Researcher: The starting design is an antibody Fv: VH: QVQLQESGPGLVKPSETLSLTCTVSGFSIRSYYLHWVRQAPGKGLEWLGVIRLAGGTEYNTPFTSRLTISVDTSKNQFSLKLSSVTAADTAVYYCARAGIFTFDHWGQGTLVTVSS VL: EIVLTQSPDFQSVTPKEKVTITCRASQSIDVALHWYQQKPDQSPKLLIKHASYLESGIPSRFSGSGSGTDFTLTINSLEAEDAATYYCQQGIREPLTFGQGTKLEIK

Its target is the MepB protein from Sphingobacterium: MYFSKIKKHYLLMPVATHTNLIIRLIERLYLPVSQLQQLQFDKESSSYHAASFIAEDQNILFRKANITPKKIGQFVTLWKRNSSSGETQPFDTTDQVDRVIILVTDKDRYGVFIFSAEILRKMKIFTHENITGKRGFRVYAPWDNPENKRAMKTKEWQISYFEYLEPDRIESKSILLA

In silico complex, binder last:
Amino acid sequence: MYFSKIKKHYLLMPVATHTNLIIRLIERLYLPVSQLQQLQFDKESSSYHAASFIAEDQNILFRKANITPKKIGQFVTLWKRNSSSGETQPFDTTDQVDRVIILVTDKDRYGVFIFSAEILRKMKIFTHENITGKRGFRVYAPWDNPENKRAMKTKEWQISYFEYLEPDRIESKSILLA
Amino acid sequence: QVQLQESGPGLVKPSETLSLTCTVSGFSIRSYYLHWVRQAPGKGLEWLGVIRLAGGTEYNTPFTSRLTISVDTSKNQFSLKLSSVTAADTAVYYCARAGIFTFDHWGQGTLVTVSS
Amino acid sequence: EIVLTQSPDFQSVTPKEKVTITCRASQSIDVALHWYQQKPDQSPKLLIKHASYLESGIPSRFSGSGSGTDFTLTINSLEAEDAATYYCQQGIREPLTFGQGTKLEIK
């Protein structure tokens, strides 16, 4: 099981480099951080603010997407490291991940995608029954306006899982200046 | 397959507490934001409040002193209690689910009449 | 709190006509505006999310547009079953708010 077997490959990040953004989001969506189980930050994916935790018996993965040069939308990595081979690989449906939360930001606009394991399986992001998933994928917030047909169809299914976030409630001055 | 169903007394006396339960099926109650919305006869939709994934609640301003929304995850139910009701609280009450703030499924609604 | 003002409040319409309903927000809500249809004695039904995205199962004659403060719902060729009350709703911040509604009736 991912949360018991694979979690040991993650290195905890220093609390000061990632904690305000992730903590504020967790406390908005879930319980106070002091009540969470197995909160861990992934050092290898620090630019994506990777974390995992257990809340109300749900296994949660957290990531922050990043704007990439010259492409509409944002990119997010979503992979685990195989303990035997050391290679990265997609998550799969046997990892007991219940939900993936992906924070997106663009200037003063903030939002989250709250994806269930089921939609990530359906869209072949999670590996299922030998259909290999993806180690990263693009997300399109409602304010992203892709023009090619493939990206437009991707946005269409993704926006059903999107929430705008109030900047006053999640960002601090330090997050804005970072 | 996704269903929400409101239940509770259809008649409530003034000054008492209106209490409703929404029973859900076809989805996990922990996976969605859960809302209450009401509609007075012949009037528009009025958002009452929400309970979020972390159990945090937010109530519309006129109701902050009278409204409690709670969840019972073991029963796949969430509830509304509105205290000190008056005739102005007579309405059809809807429960609704949202990924967050987009109401993609609604209950059928239940009329609650506040009368002596 | 964000106030949504719809126009018109009521419209008597002829089948096959193009119908336009507007929703104006008291402050910018980016594209966080959703449209619902409510037929008599029924619960509301989601039509359009995030200003312009048609919900699954909704006929293509419905479309939405706008951003910021000004939004439009369009029914390009009205059908008799489209007689209903239409509501806009902002989803950018709590407290969530609805427009006052626009009632369409068939002439």

How does the Fv sit on it?

Modeller: Every structure and binding outcome here is computed, not measured. Numbering is sequential along each chain; binder residues are marked VH or VL, and unmarked ones are the target's.

In CDR-H3, VH I100 and VH F101 rest against E163, on a target strand, while VL D30, VL A32 and VL I92 gather around neighbouring Y164. VL H50 and VL Y53 lie against helical I159. Elsewhere, VH S31 hydrogen-bonds to R99, VH L53 and VH A54 cover Y30, and VH E58 and VL E94 form salt bridges with R169.

Researcher: If we make VL D30V in the first round, do we lose affinity?

Modeller: Yes, predicted affinity falls sharply. This CDR-L1 aspartate lies against Y164 and hydrogen-bonds to it. Valine's side chain has neither charge nor hydrogen-bonding atoms, which may be the trouble, but the variant has no reliable pose to inspect. The start remains the current lead.

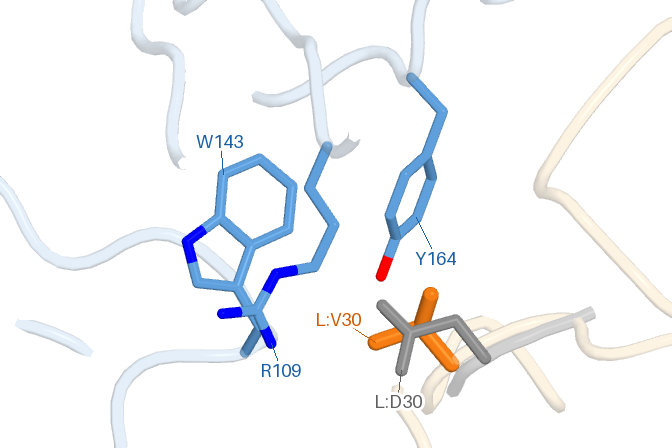
VL D30V beside R109, W143 and Y164, with the old side chain gray, the new one orange and target residues blue. Only one of the repeated predictions is pictured each time, with dashes for its possible hydrogen bonds; the text goes by what most predictions agree on, which may be fewer bonds.

Researcher: Does VH R30H/F101Y leave affinity intact?

Modeller: Predicted affinity actually increases. VH H30, in CDR-H1, leans on E56 as the arginine did. VH Y101 makes a backbone hydrogen bond to E163, where phenylalanine simply rested against it. That may seat CDR-H3 better, though neither substitution can be credited alone. Both enter the current lead.

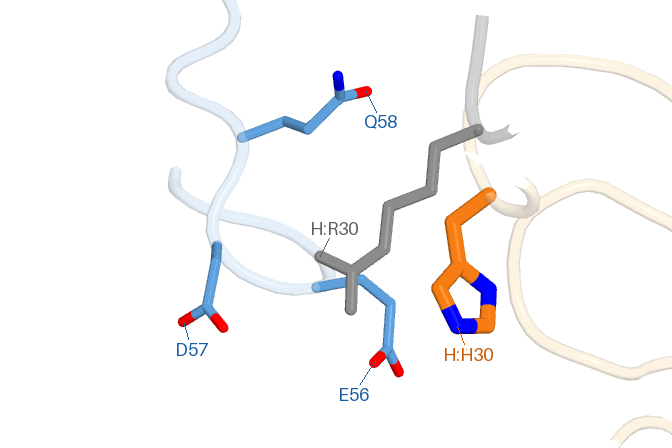
VH R30H with E56, D57 and Q58.

Researcher: After VH S31E/I100W and VL Y53W, does the Fv bind more or less avidly?

Modeller: Far less avidly, by prediction, so we keep none. In the current lead, VH S31 hydrogen-bonds to Q58 and R99, VH I100 holds E163 through packing and a backbone bond, and VL Y53 bonds to K155 while covering I159. All three replacements are bigger, so crowding is plausible, but without a trustworthy pose the cause stays open.

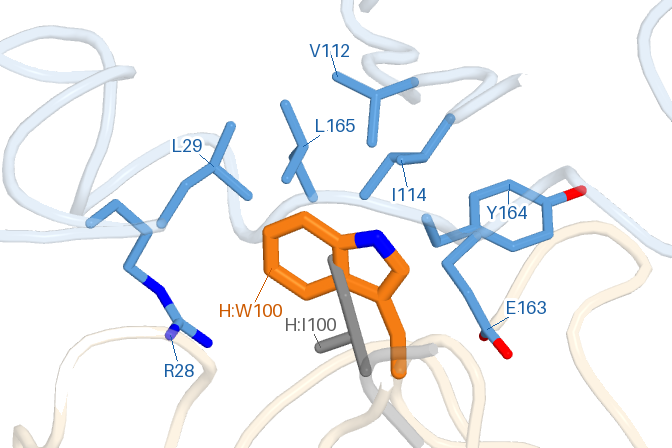
VH I100W among L29, V112, I114, E163 and L165.

Researcher: What is the expected outcome of VL V31Y relative to the current lead?

Modeller: Binding is likely improved, and the substitution is carried forward. Valine touches P142 and Y164. Tyrosine keeps P142 and the backbone hydrogen bond to Y164, and extends to W143; VL Y53 also picks up E156. A longer side chain probably covers this target loop better.

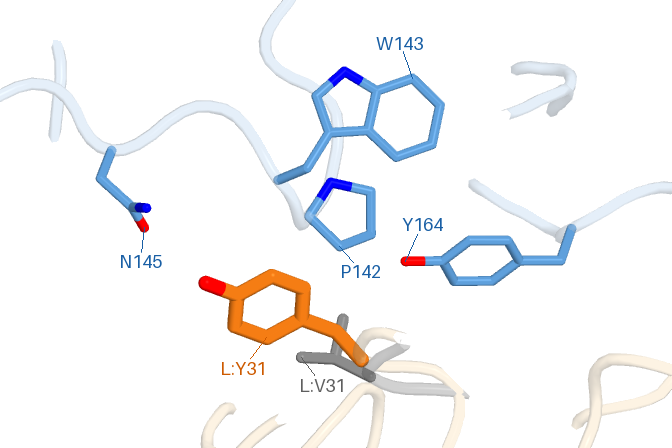
VL V31Y with P142, W143, N145 and Y164.

Researcher: Does VH T102H with VL Y31V/K49Q weaken or strengthen the association?

Modeller: It weakens it in the prediction, so the current lead stands. VH T102 hydrogen-bonds to E163 through both backbone and side chain, whereas histidine only grazes S160. VL V31 gives up W143 and the bond to Y164. In the framework, VL Q49 still bonds to S160, but VH G99 loses its bond to E163 and VL H50 its bond to F162. A looser hold on the strand and loop is a reasonable explanation, with no single culprit isolated.

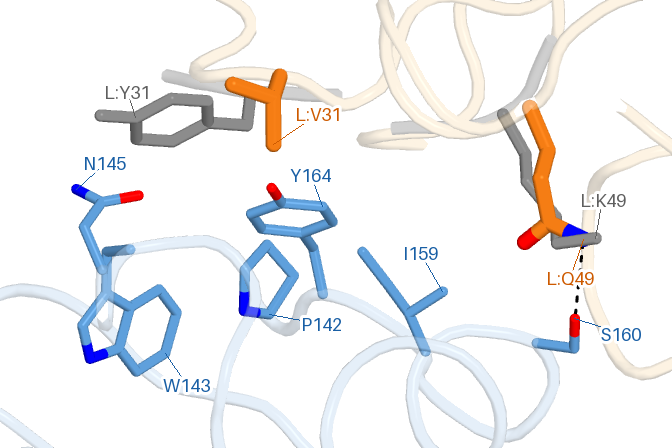
VL Y31V/K49Q with P142, W143, I159, S160 and Y164.

Researcher: If we make VH A54V and VL Y31R/G91A, do we lose affinity?

Modeller: No, predicted affinity is about the same. VH V54, in CDR-H2, adds A55 and E56 to its contacts with Y30 and L31, though VH L53 slips off L29. VL R31 keeps P142 and the backbone bond to Y164 but misses W143, and VL A91 skims Y164 as glycine did. Gains may offset losses, or arginine's length may substitute for the ring. The current lead is unchanged.

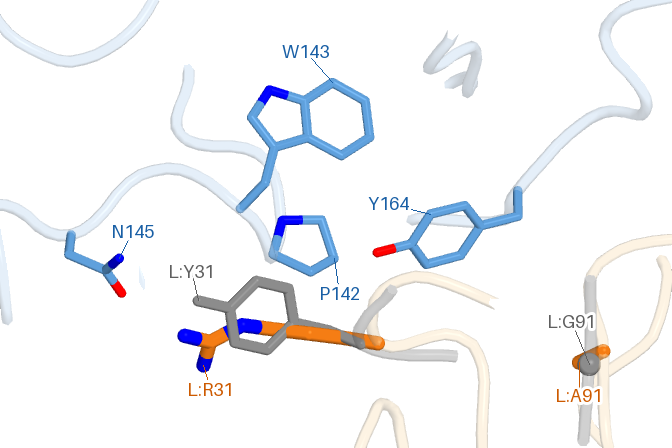
VL Y31R/G91A with P142, W143, N145 and Y164.

Researcher: Does VL D30A leave affinity intact?

Modeller: No, computed affinity drops steeply. In the current lead, the aspartate forms a salt bridge with R109 and a hydrogen bond with Y164. Alanine still touches Y164 but makes neither bond, and VL Y53 loses E156. As this is a lone substitution, it suggests that the carboxylate matters and mere contact is insufficient. Aspartate stays.

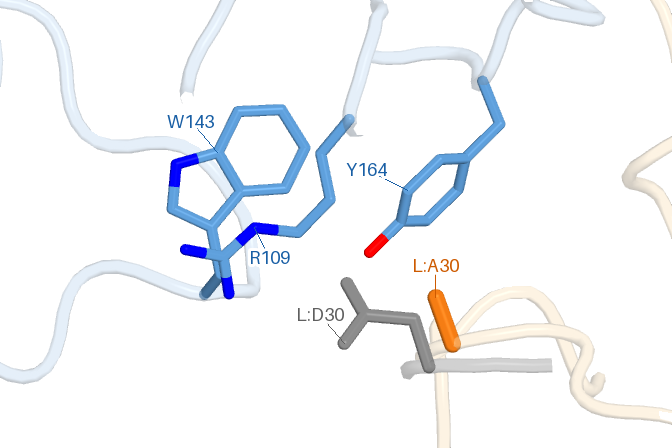
VL D30A with R109, W143 and Y164.

Researcher: After VL I92H, is binding more or less avid?

Modeller: Apparently neither; modelled binding looks unchanged. Both side chains lie against Y164 from CDR-L3, so the position seems to accept either shape. VH S31 loses its side-chain bond to R99 at no evident net cost. We keep isoleucine.

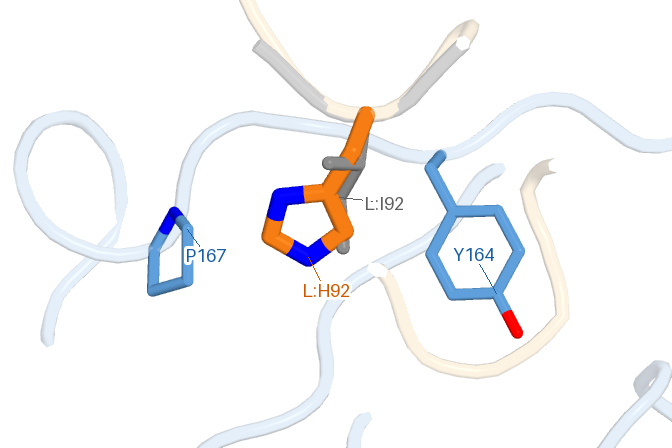
VL I92H with Y164 and P167.

Researcher: What should we expect from VH S31T?

Modeller: Binding is likely comparable to the current lead, which keeps serine. Threonine preserves the backbone bond to R99 but trades the side-chain bonds to Q58 and R99 for packing against Q58. VH H30 meanwhile gains a bond to the E56 backbone. The serine's hydroxyl bonds thus appear replaceable.

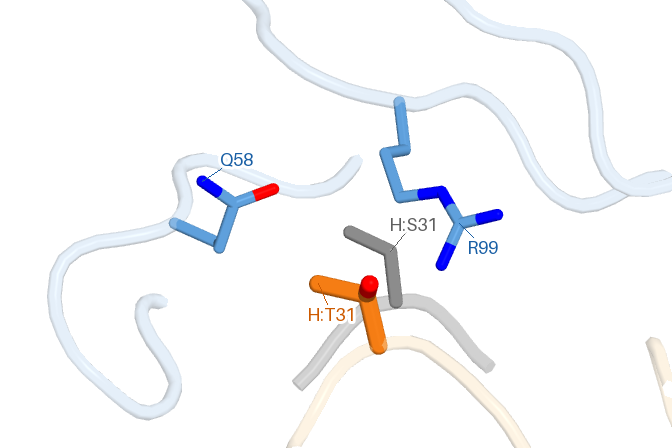
VH S31T with Q58 and R99.

Researcher: Does VH H30T with VL D30E/I92H weaken or strengthen the association?

Modeller: It is predicted to weaken it, and is set aside. VH T30 still meets E56, and VL H92, neutral on its own, still meets Y164. VL E30 retains the R109 salt bridge but loses the Y164 hydrogen bond, and contacts with E163, P142 and E156 drop away elsewhere. Glutamate's extra carbon may misplace the carboxylate, although this round does not isolate it.

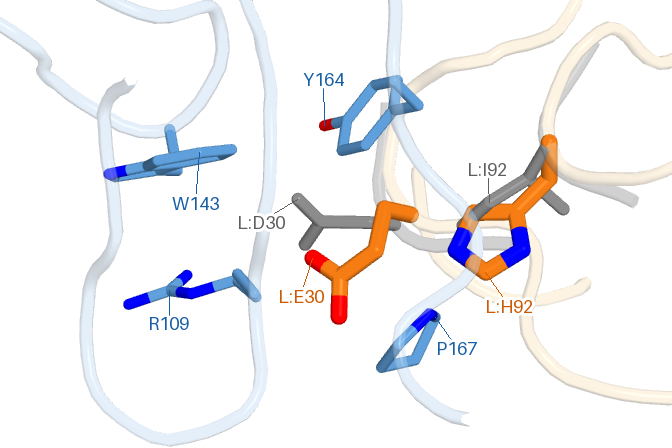
VL D30E/I92H with R109, W143, Y164 and P167.

Researcher: If we make VH Y33F and VL D30I/E94S, do we lose affinity?

Modeller: Yes, predicted affinity falls, so the current lead holds. VH F33 exchanges a hydrogen bond to the R28 backbone for contact with L29. VL S94 keeps the backbone bond to E166 while removing a negative charge beside it. VL I30 presses against R109 and Y164 but bonds to neither. Given the earlier rounds, that loss is the likeliest cause.

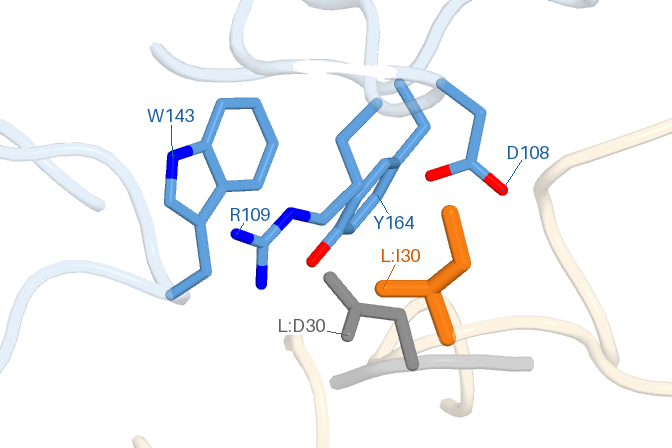
VL D30I with D108, R109, W143 and Y164.

Researcher: Does VH I100N with VL D30R leave affinity intact?

Modeller: No, expected affinity drops a long way, and neither is kept. No dependable pose emerges, so I can only reason from the old contacts. Arginine would put a positive charge near R109, the aspartate's partner, while asparagine would replace a hydrophobic side chain lying against the strand at E163. Either could hurt.

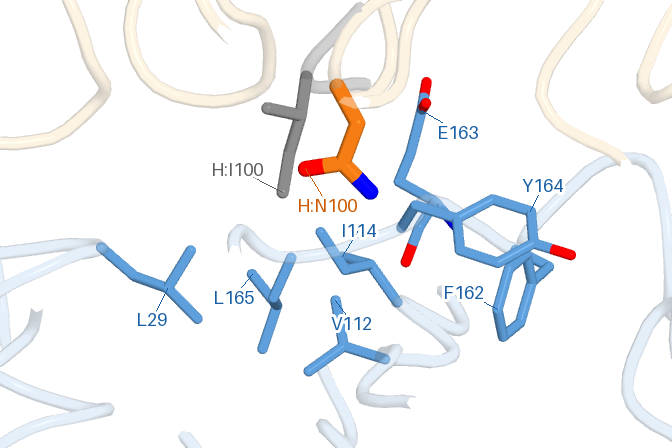
VH I100N laid onto the earlier design's pose, with L29, V112, I114, E163 and L165.

Researcher: After VH H30R/S31D, does the Fv bind more or less avidly?

Modeller: About equally, by prediction. VH R30 bonds to the E56 backbone, and VH D31 forms a salt bridge with R99 while keeping its backbone bond there. However, the Q58 bond goes, as does packing by VH L53 on L29 and VL Y53 on E156. The new charge pair brings no net gain, and the current lead stays.

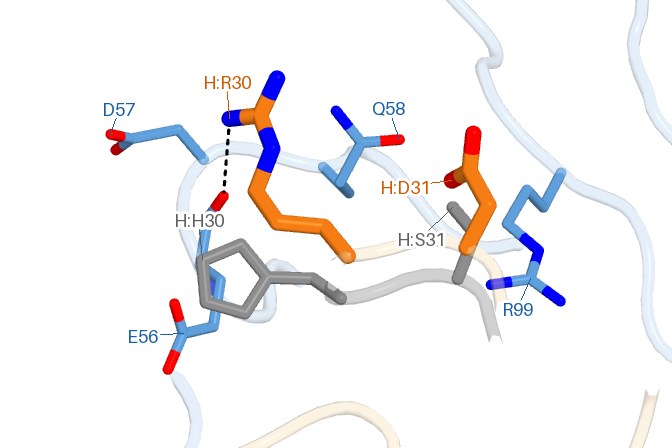
VH H30R/S31D with E56, D57, Q58 and R99.

Researcher: What is the expected outcome of VH Y33F/G99L/Y101N?

Modeller: Binding is likely improved, and this becomes the current lead. VH G99 offered only a backbone bond to E163; leucine instead nestles against I114, Y161 and E163. VH F33 again swaps its R28 bond for contact with L29, and VH L53 gains a backbone-to-backbone bond with L29. VH N101 lets go of R28 but keeps the backbone bond to E163. Added hydrophobic burial plausibly outweighs the lost bonds, though the three substitutions cannot be separated.

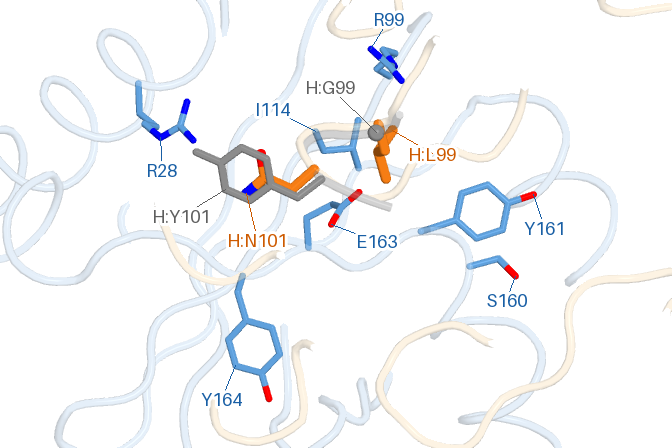
VH G99L/Y101N with R28, I114, Y161 and E163.

Researcher: Does VH H30Y/E58T/T102A weaken or strengthen the association?

Modeller: It weakens the modelled association and is not adopted. VH Y30 still rests on E56, but VH T58 scarcely reaches R169, losing the salt bridge. VH A102 keeps only its backbone bond to E163, and VH I100 loses its own bond to that residue. These polar losses probably explain the decline, in unknown shares.

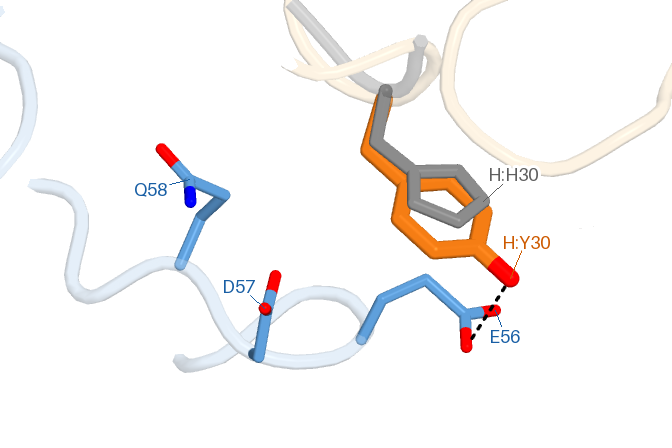
VH H30Y with E56, D57 and Q58.

Researcher: Which design ranks best overall?

Modeller: The one carrying VH R30H/Y33F/G99L/F101N and VL V31Y, predicted to bind far better than the start, with a confidently modelled interface: VH: QVQLQESGPGLVKPSETLSLTCTVSGFSIHSYFLHWVRQAPGKGLEWLGVIRLAGGTEYNTPFTSRLTISVDTSKNQFSLKLSSVTAADTAVYYCARALINTFDHWGQGTLVTVSS VL: EIVLTQSPDFQSVTPKEKVTITCRASQSIDYALHWYQQKPDQSPKLLIKHASYLESGIPSRFSGSGSGTDFTLTINSLEAEDAATYYCQQGIREPLTFGQGTKLEIK

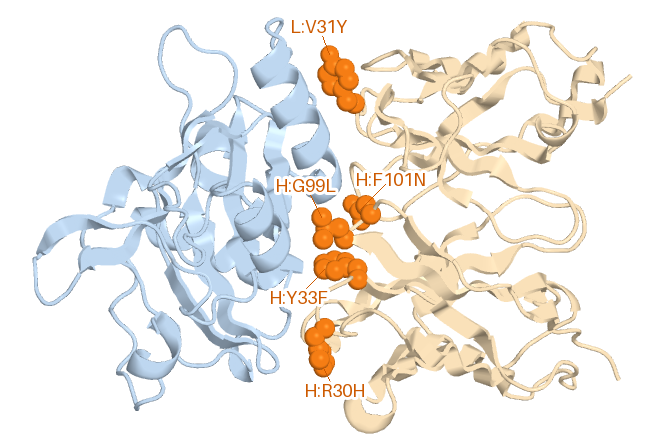
The whole final complex, target pale blue and binder pale orange, with side chains that differ from the start as orange spheres.

Researcher: What does this target want from a binder?

Modeller: The predictions favor a firm hold on E163 and Y164. The clearest preference is aspartate at VL 30, pairing with R109 and hydrogen-bonding to Y164. Beside it, they favor tyrosine over valine at VL 31, against P142 and W143. Evidence from combined substitutions supports aliphatic side chains at VH 99 and VH 100 near I114, phenylalanine at VH 33 against L29, threonine at VH 102 for E163, and glutamate at VH 58 for R169.

VH 30, VH 31 and VL 92 appear more tolerant. The predictions argue against replacing VL D30, even with glutamate, and more tentatively against a bulky or polar side chain at VH 100 or removing the bonds to E163 and R169.